The target is a pentapeptide repeat-containing protein from Corynebacterium variabile, or possibly one domain of it. The site lies near the N-terminus of this sequence and consists mostly of loops, followed by a short strand.

Target sequence: MTIRTHHAGAPFVGLDLSGADFTTVDLRPFADTSDLPSGDRLIRADFTSTRLHKARFIGVRAPRAIFDQADLTDADCTGADFTQTYAPAAKFTRADLTDADFTGADLTGADFTDATVTGADFTDAYLAGATGLDRT

The starting binder is a nanobody (VHH): QVQLQESGGGLVQPGGSLRLSCAASGSTVSGNMVGWYRQAPGKQREPVAISLSNGITGYAEPVKGRFTISRDNAQNKVYLQMNSLKPEDTAVYYCWLYDESRRTPSWGQGTQVTVSS

Co-folded model of the target and the binder:
Amino acid sequence: MTIRTHHAGAPFVGLDLSGADFTTVDLRPFADTSDLPSGDRLIRADFTSTRLHKARFIGVRAPRAIFDQADLTDADCTGADFTQTYAPAAKFTRADLTDADFTGADLTGADFTDATVTGADFTDAYLAGATGLDRT
Amino acid sequence: QVQLQESGGGLVQPGGSLRLSCAASGSTVSGNMVGWYRQAPGKQREPVAISLSNGITGYAEPVKGRFTISRDNAQNKVYLQMNSLKPEDTAVYYCWLYDESRRTPSWGQGTQVTVSS
Repeated sequence: MTIRTHHAGAPFVGLDLSGADFTTVDLRPFADTSDLPSGDRLIRADFTSTRLHKARFIGVRAPRAIFDQADLTDADCTGADFTQTYAPAAKFTRADLTDADFTGADLTGADFTDATVTGADFTDAYLAGATGLDRT
Repeated sequence: QVQLQESGGGLVQPGGSLRLSCAASGSTVSGNMVGWYRQAPGKQREPVAISLSNGITGYAEPVKGRFTISRDNAQNKVYLQMNSLKPEDTAVYYCWLYDESRRTPSWGQGTQVTVSS
């Protein structure tokens, strides 16, 4: 259950979207026109527990998106905007993260085993418990 | 204003089939993301199936192989074919459209599906 992320319109939670192509798609927070009681009408794209094996996130605009426990094994995330994402325990195993921007992202416990991180920006990211980023 | 009207719900025996239909106005099915959500009693609304604007589809694990989302762009409709229905599929089913140019989601009013002996 991912209560921090939703009122309604969490379109991707728990889906199998393996092989999906989000190349250059705009996933910035979007308006929520449901009958929510609050005045805050912006919601975040939510991939909580979504299976994204071999998905293409090339050049995607996904600032503040949610990848809590998402599985991006073998995904192509080249040049992706993942700034300020919430991605604890996300799996980026063997993902191509060349030039991806994780500035300010929460990557607590995320798995980068065998990922390509050339040019990736982790400035201000939370990396406690993350694996596979042995940058010594 | 985007409006979504669902139809095709009802009472069905386990193992039966239903086809849900969703007619859209105020936006287009073509070029947008569309999908189906469901809400069972006492549970949160959850996605069931989604169709991305490029034709890629995704399904929740419990319905894979049994449910099929499809579009009729000419009639501006979305469908959910539900086969081999089980009691745990009992829920209110909501049509969903995300207007990508406006970055605005919309939901229908829902249609009840009840799977019971």

All structures and binding effects described here come from computation rather than experiment. Residues are numbered sequentially along each chain, not by an antibody scheme.

In the starting design, binder M33, P47, I50 and W96 cover a hydrophobic patch formed by target P11, F12, V13 and L15. CDR2 continues along target D16 to F22, while CDR3 meets the stretch from target D26 to T33. Each mutant is built on and compared with the current lead, which is initially this design.

The CDR2 mutation I50W is predicted to be deleterious. Isoleucine rests against target P11, F12 and L15. Tryptophan keeps only L15 of these and reaches target D16, hydrogen bonding to its backbone. The binder shifts, and its K64 no longer lies against D16. The indole probably cannot fit the patch without displacing its neighbors.

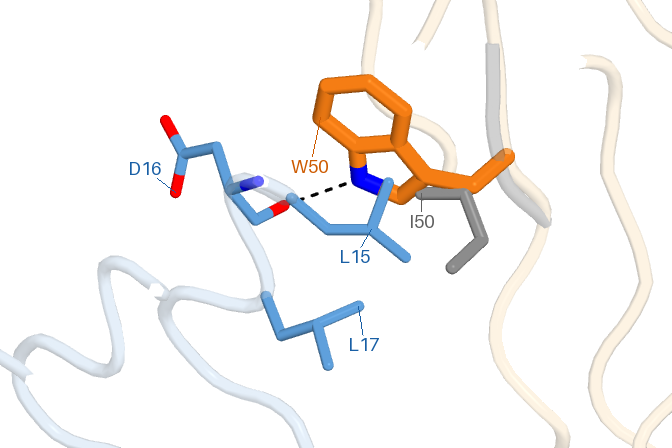
I50W beside target L15, D16 and L17, with the old binder laid onto the new pose, the old side chain in gray, the new one in orange and target residues in blue. Dashes in these pictures mark polar contacts in a single prediction; only those that persist from model to model count as bonds in the text.

L52Q, also in CDR2, scores below the starting design. Glutamine retains leucine's contact with target F22 and adds a hydrogen bond to the backbone of target D21, while binder P105 loses touch with target A31. The new bond may not repay the cost of taking an amide out of water beside an aromatic ring.

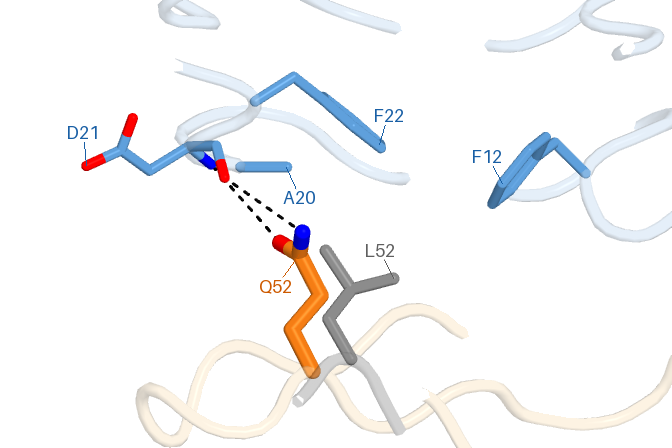
L52Q with target F12, A20, D21 and F22.

With R103K in CDR3, the nanobody is expected to be a weaker binder. Arginine forms a salt bridge with target D26, hydrogen bonds to the backbone of target P29 and lies along target R28 despite their shared charge. The mutant cannot be placed reliably, so its contacts are unknown, but positive charge alone seems not to replace the broad guanidinium group.

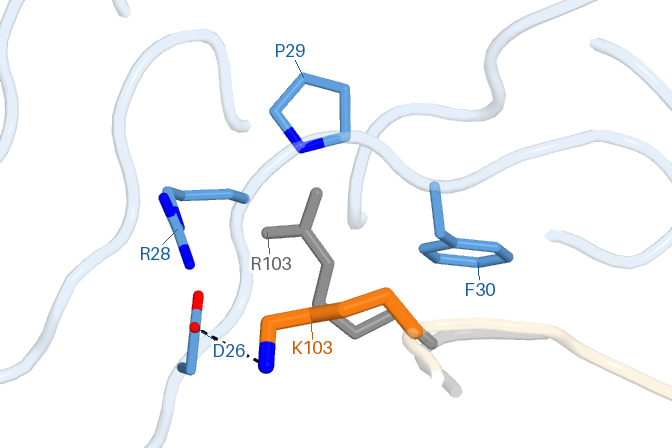
R103K with target D26, R28, P29 and F30.

The double mutant I56Y, T104V is predicted to bind more tightly and becomes the current lead. In CDR2, isoleucine 56 meets only target A20, whereas tyrosine spreads across target G19, A20 and D21. In CDR3, valine touches target T33 just as threonine does. Binder I50 also gains target L17, and binder P105 loses target A31. The wider coverage by tyrosine is a plausible cause, but the effects of the two mutations cannot be separated.

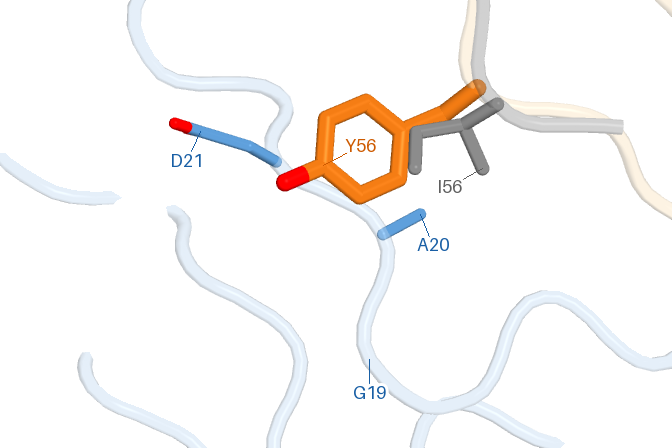
I56Y with target G19, A20 and D21.

I50L is predicted to be neutral, so isoleucine stays. Leucine holds on to target F12, L15 and L17 but gives up P11. Elsewhere, binder Y37 gains a hydrogen bond to the backbone of target G9, and binder V104 parts from target T33. The patch appears to accept another aliphatic side chain of the same size.

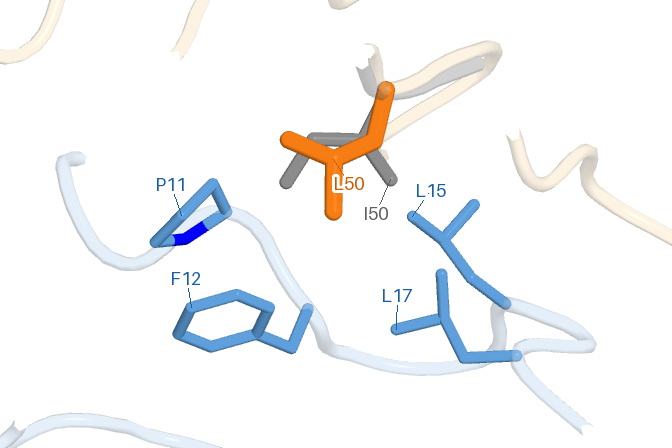
I50L with target P11, F12, L15 and L17.

L52Y scores far below the current lead. Leucine sits against target F22, and no trustworthy arrangement of the complex emerges with tyrosine. Crowding by the ring is one possibility. Since glutamine is also unfavorable here, the position seems to suit a compact, nonpolar side chain.

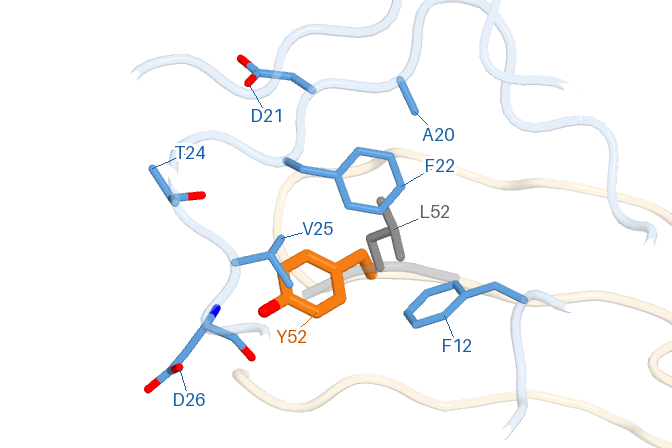
L52Y laid onto the earlier design's pose, with target F12, A20, D21, F22 and T24 to D26.

Together, Y56R and G58L are computed to be strongly unfavorable. In the current lead, Y56 covers target G19 to D21, and G58 only grazes target L15, D16 and L17. The mutant's placement is too uncertain to interpret. Leucine may lack room where glycine sits, or arginine may suit the target loop poorly, and neither can be singled out.

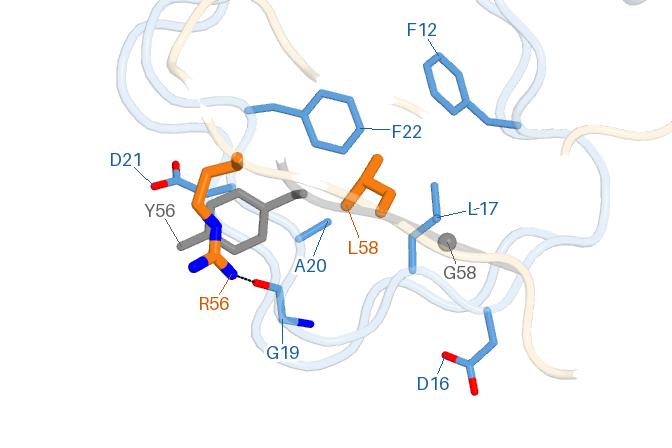
Y56R and G58L with target F12, D16, L17 and G19 to F22.

Pairing N54E with Y56R gives a mutant predicted to bind far more weakly. It replaces both the asparagine that hydrogen bonds to the backbone of target D21 and the tyrosine covering that loop, and again the modelled complex is unreliable. Glutamate could be repelled by target D21. Arginine 56 is suspect because it appears in both unfavorable pairs, but it is not tested alone.

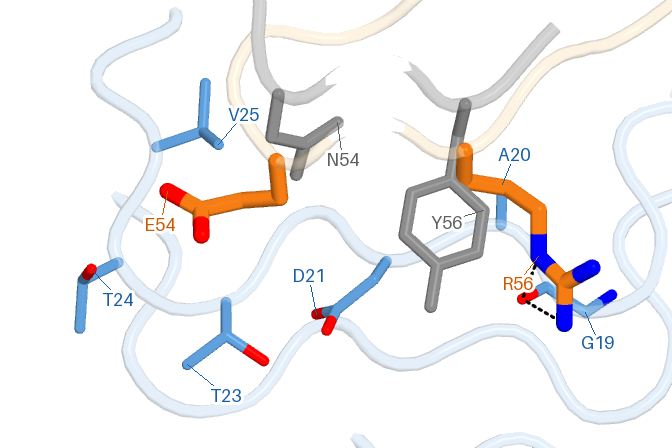
N54E and Y56R with target G19 to D21 and T23 to V25.

I50F is expected to make a much weaker binder. Phenylalanine touches target F12, L15 and L17 and loses P11, as the neutral leucine does, so the difference probably lies elsewhere. Binder M33 loses target F12, binder Y56 loses target G19, and the backbone hydrogen bond between binder Y59 and target D16 disappears. The rigid ring seems to keep its own contacts at the expense of those around it.

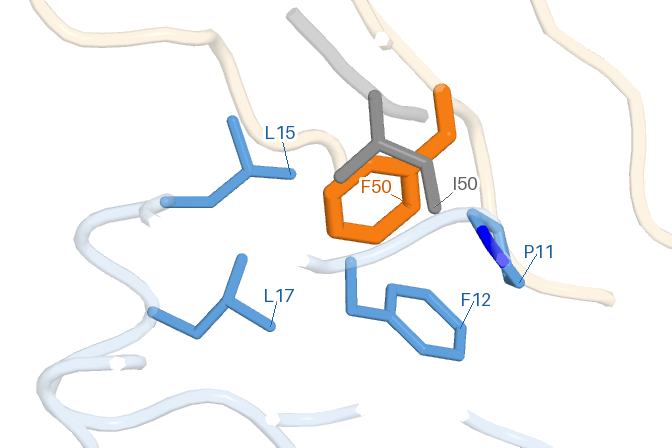
I50F with target P11, F12, L15 and L17.

The CDR3 mutation P105S is predicted to be beneficial and is carried forward. Proline only leans on target F30. Serine keeps that contact, makes backbone-to-backbone hydrogen bonds with target A31 and T33, and uses its hydroxyl to bond to target D32 and the A31 backbone. Binder W107 also gains a hydrogen bond to D32. Proline has no backbone NH to donate, so replacing it probably lets CDR3 pair with the target's short strand.

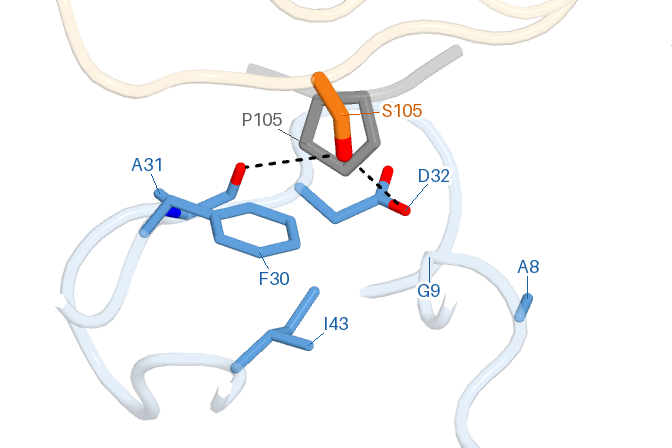
P105S with target A8, G9, F30, A31, D32 and I43.

I50D scores far below this new lead. Of isoleucine's partners, target P11, F12, L15 and L17, aspartate retains only L15. Binder P47 also loses target P11, and binder V104 loses target T33. A short, charged side chain likely covers the hydrophobic patch poorly and is costly to bury there.

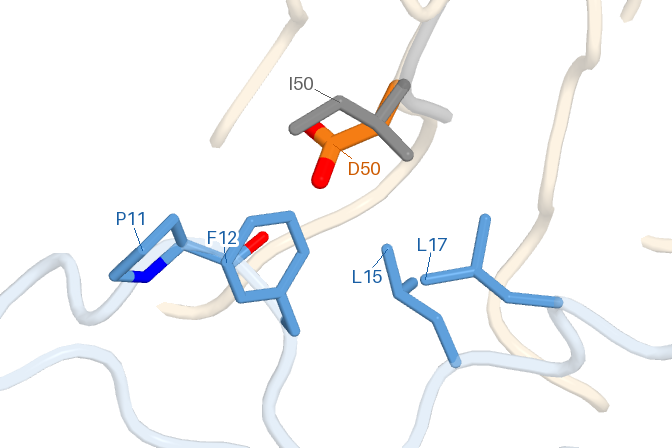
I50D with target P11, F12, L15 and L17.

The combination of T57Y and S105N is predicted to be strongly deleterious. Threonine 57 just brushes target L17, and tyrosine finds no consistent partner. Asparagine 105 preserves the contact with target F30, the backbone pairing with target A31 and T33 and a hydrogen bond to target D32, against which it now also rests. Serine's side-chain bond to A31 is gone, as is the contact of binder V104 with T33. These modest changes do not explain so large a drop, and either mutation could be responsible.

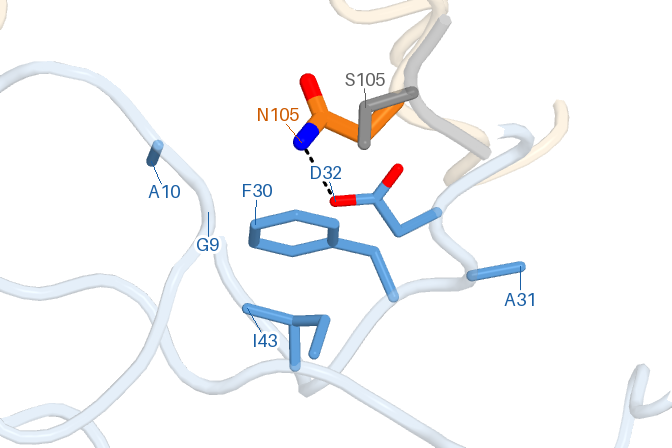
S105N with target G9, A10, F30, A31, D32 and I43.

M33D with V104E is computed to be highly unfavorable. In CDR1, methionine lies against target F12, whereas aspartate makes no lasting contact with the target. Glutamate 104 touches target A31 and T33, as valine does in the current lead. Binder I50 loses target L17, and binder R45 picks up target A8. Reduced cover of the hydrophobic patch is a plausible cause, though adding two carboxylates near an acidic site may also matter, and neither mutation is isolated.

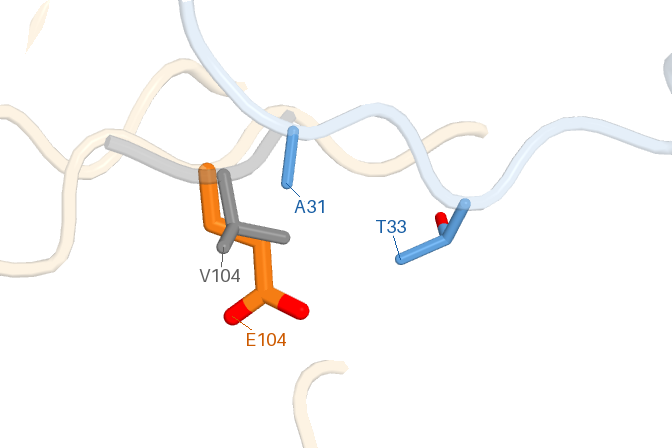
V104E with target A31 and T33.

R103W is predicted to bind more weakly than the current lead. Tryptophan still lies along target R28 and keeps the backbone pairing with target A31 that arginine has in this lead. It loses the contact with target D26 and the hydrogen bond to the backbone of target P29, while binder I50 loses target L17. Taken with the lysine mutant, this suggests that arginine's combination of reach and hydrogen bonding matters.

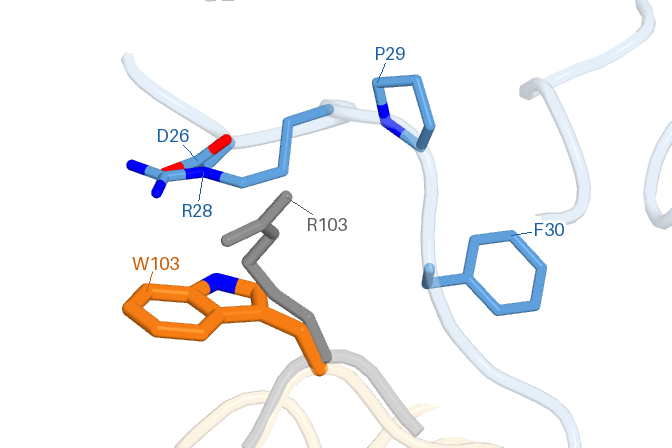
R103W with target D26, R28, P29 and F30.

I50L, now made on the lead carrying S105, scores about level with it and is not kept. Leucine again contacts target F12, L15 and L17 without P11, and binder V104 again loses target T33. The repeat supports the view that position 50 need not reach P11.

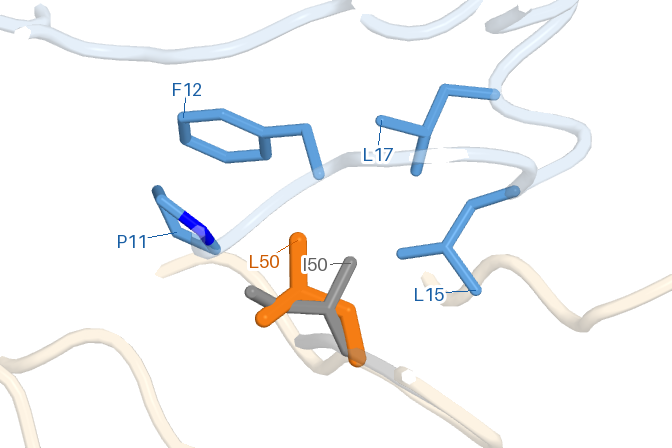
I50L with target P11, F12, L15 and L17.

In CDR3, Y98R leaves predicted binding essentially unchanged, and tyrosine is retained. Arginine keeps the contact with target F30 and adds hydrogen bonds to the backbone of target D26 and R28. Binder E100 gains a bond to the D26 backbone too, and the backbone of binder W107 bonds to target S34. However, binder S105 loses its side-chain bonds to target A31 and D32, so the gains and losses may cancel.

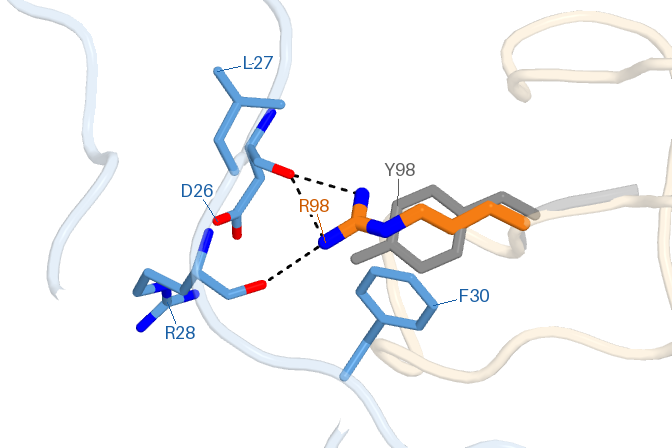
Y98R with target D26, L27, R28 and F30.

Y56D scores above the current lead and replaces it. Tyrosine spans target G19 to D21, while aspartate rests on target A20 alone and hydrogen bonds to the D21 backbone. Binder Y37 and W107 gain contact with target G9, binder I50 loses target L17, and the hydroxyl of binder S105 loses its bond to target A31. A short acceptor aimed at the backbone may be worth more than broad ring contact, even beside an acidic residue, although the distant changes could contribute.

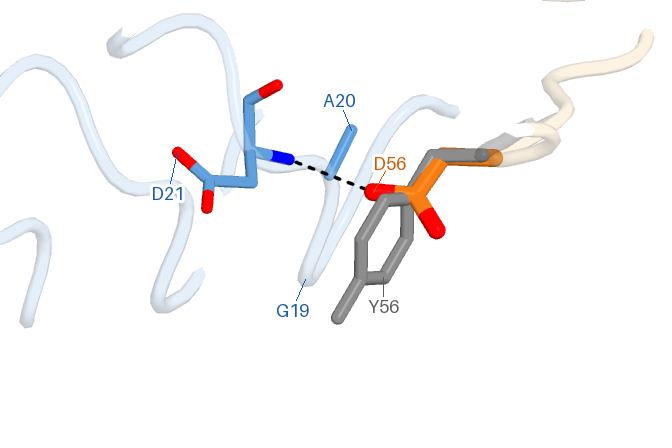
Y56D with target G19, A20 and D21.

This mutant is the best design overall. It differs from the start by I56D, T104V and P105S, is predicted to bind far more tightly than the starting design, and has a confidently modelled interface.

Final sequence: QVQLQESGGGLVQPGGSLRLSCAASGSTVSGNMVGWYRQAPGKQREPVAISLSNGDTGYAEPVKGRFTISRDNAQNKVYLQMNSLKPEDTAVYYCWLYDESRRVSSWGQGTQVTVSS

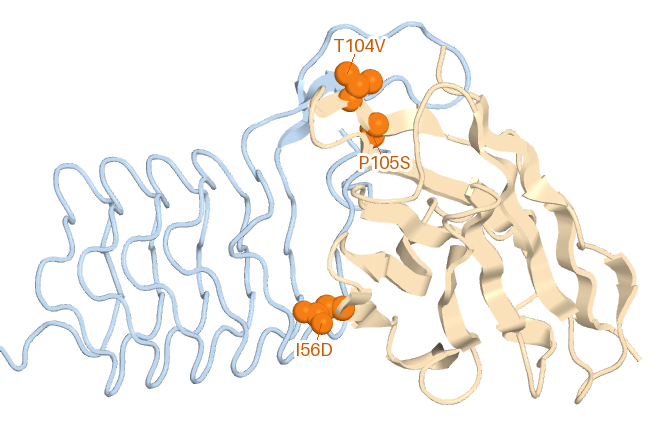
The whole final complex, with the target in pale blue, the binder in pale orange and the side chains that differ from the start as orange spheres.

The predictions favor a binder that covers the target's hydrophobic residues with moderately sized nonpolar side chains and hydrogen bonds to the exposed backbone nearby. Binder position 50, over target L15 and its neighbors, does best with isoleucine or leucine and poorly with aromatic rings or aspartate. Position 52, against target F22, prefers leucine to glutamine or tyrosine. Binder M33 against target F12 is worth keeping, although the evidence comes from a double mutant. Binder Y37, P47, Y59, K64, W96 and W107 also line the interface, but their preferences are untested.

At the backbone of target D21, the favored arrangement is aspartate at binder position 56 alongside the original N54. Along target F30 to T33, the predictions prefer serine to proline at binder position 105, probably for its free backbone NH and small hydroxyl. Binder position 103 favors arginine over lysine or tryptophan, position 98 accepts tyrosine or arginine, and V104 is carried without separate evidence of benefit. The pairs to avoid are Y56R with G58L or N54E, T57Y with S105N, and M33D with V104E. Extra hydrogen bonds do not by themselves improve predicted binding, so each should be weighed against the contacts it displaces.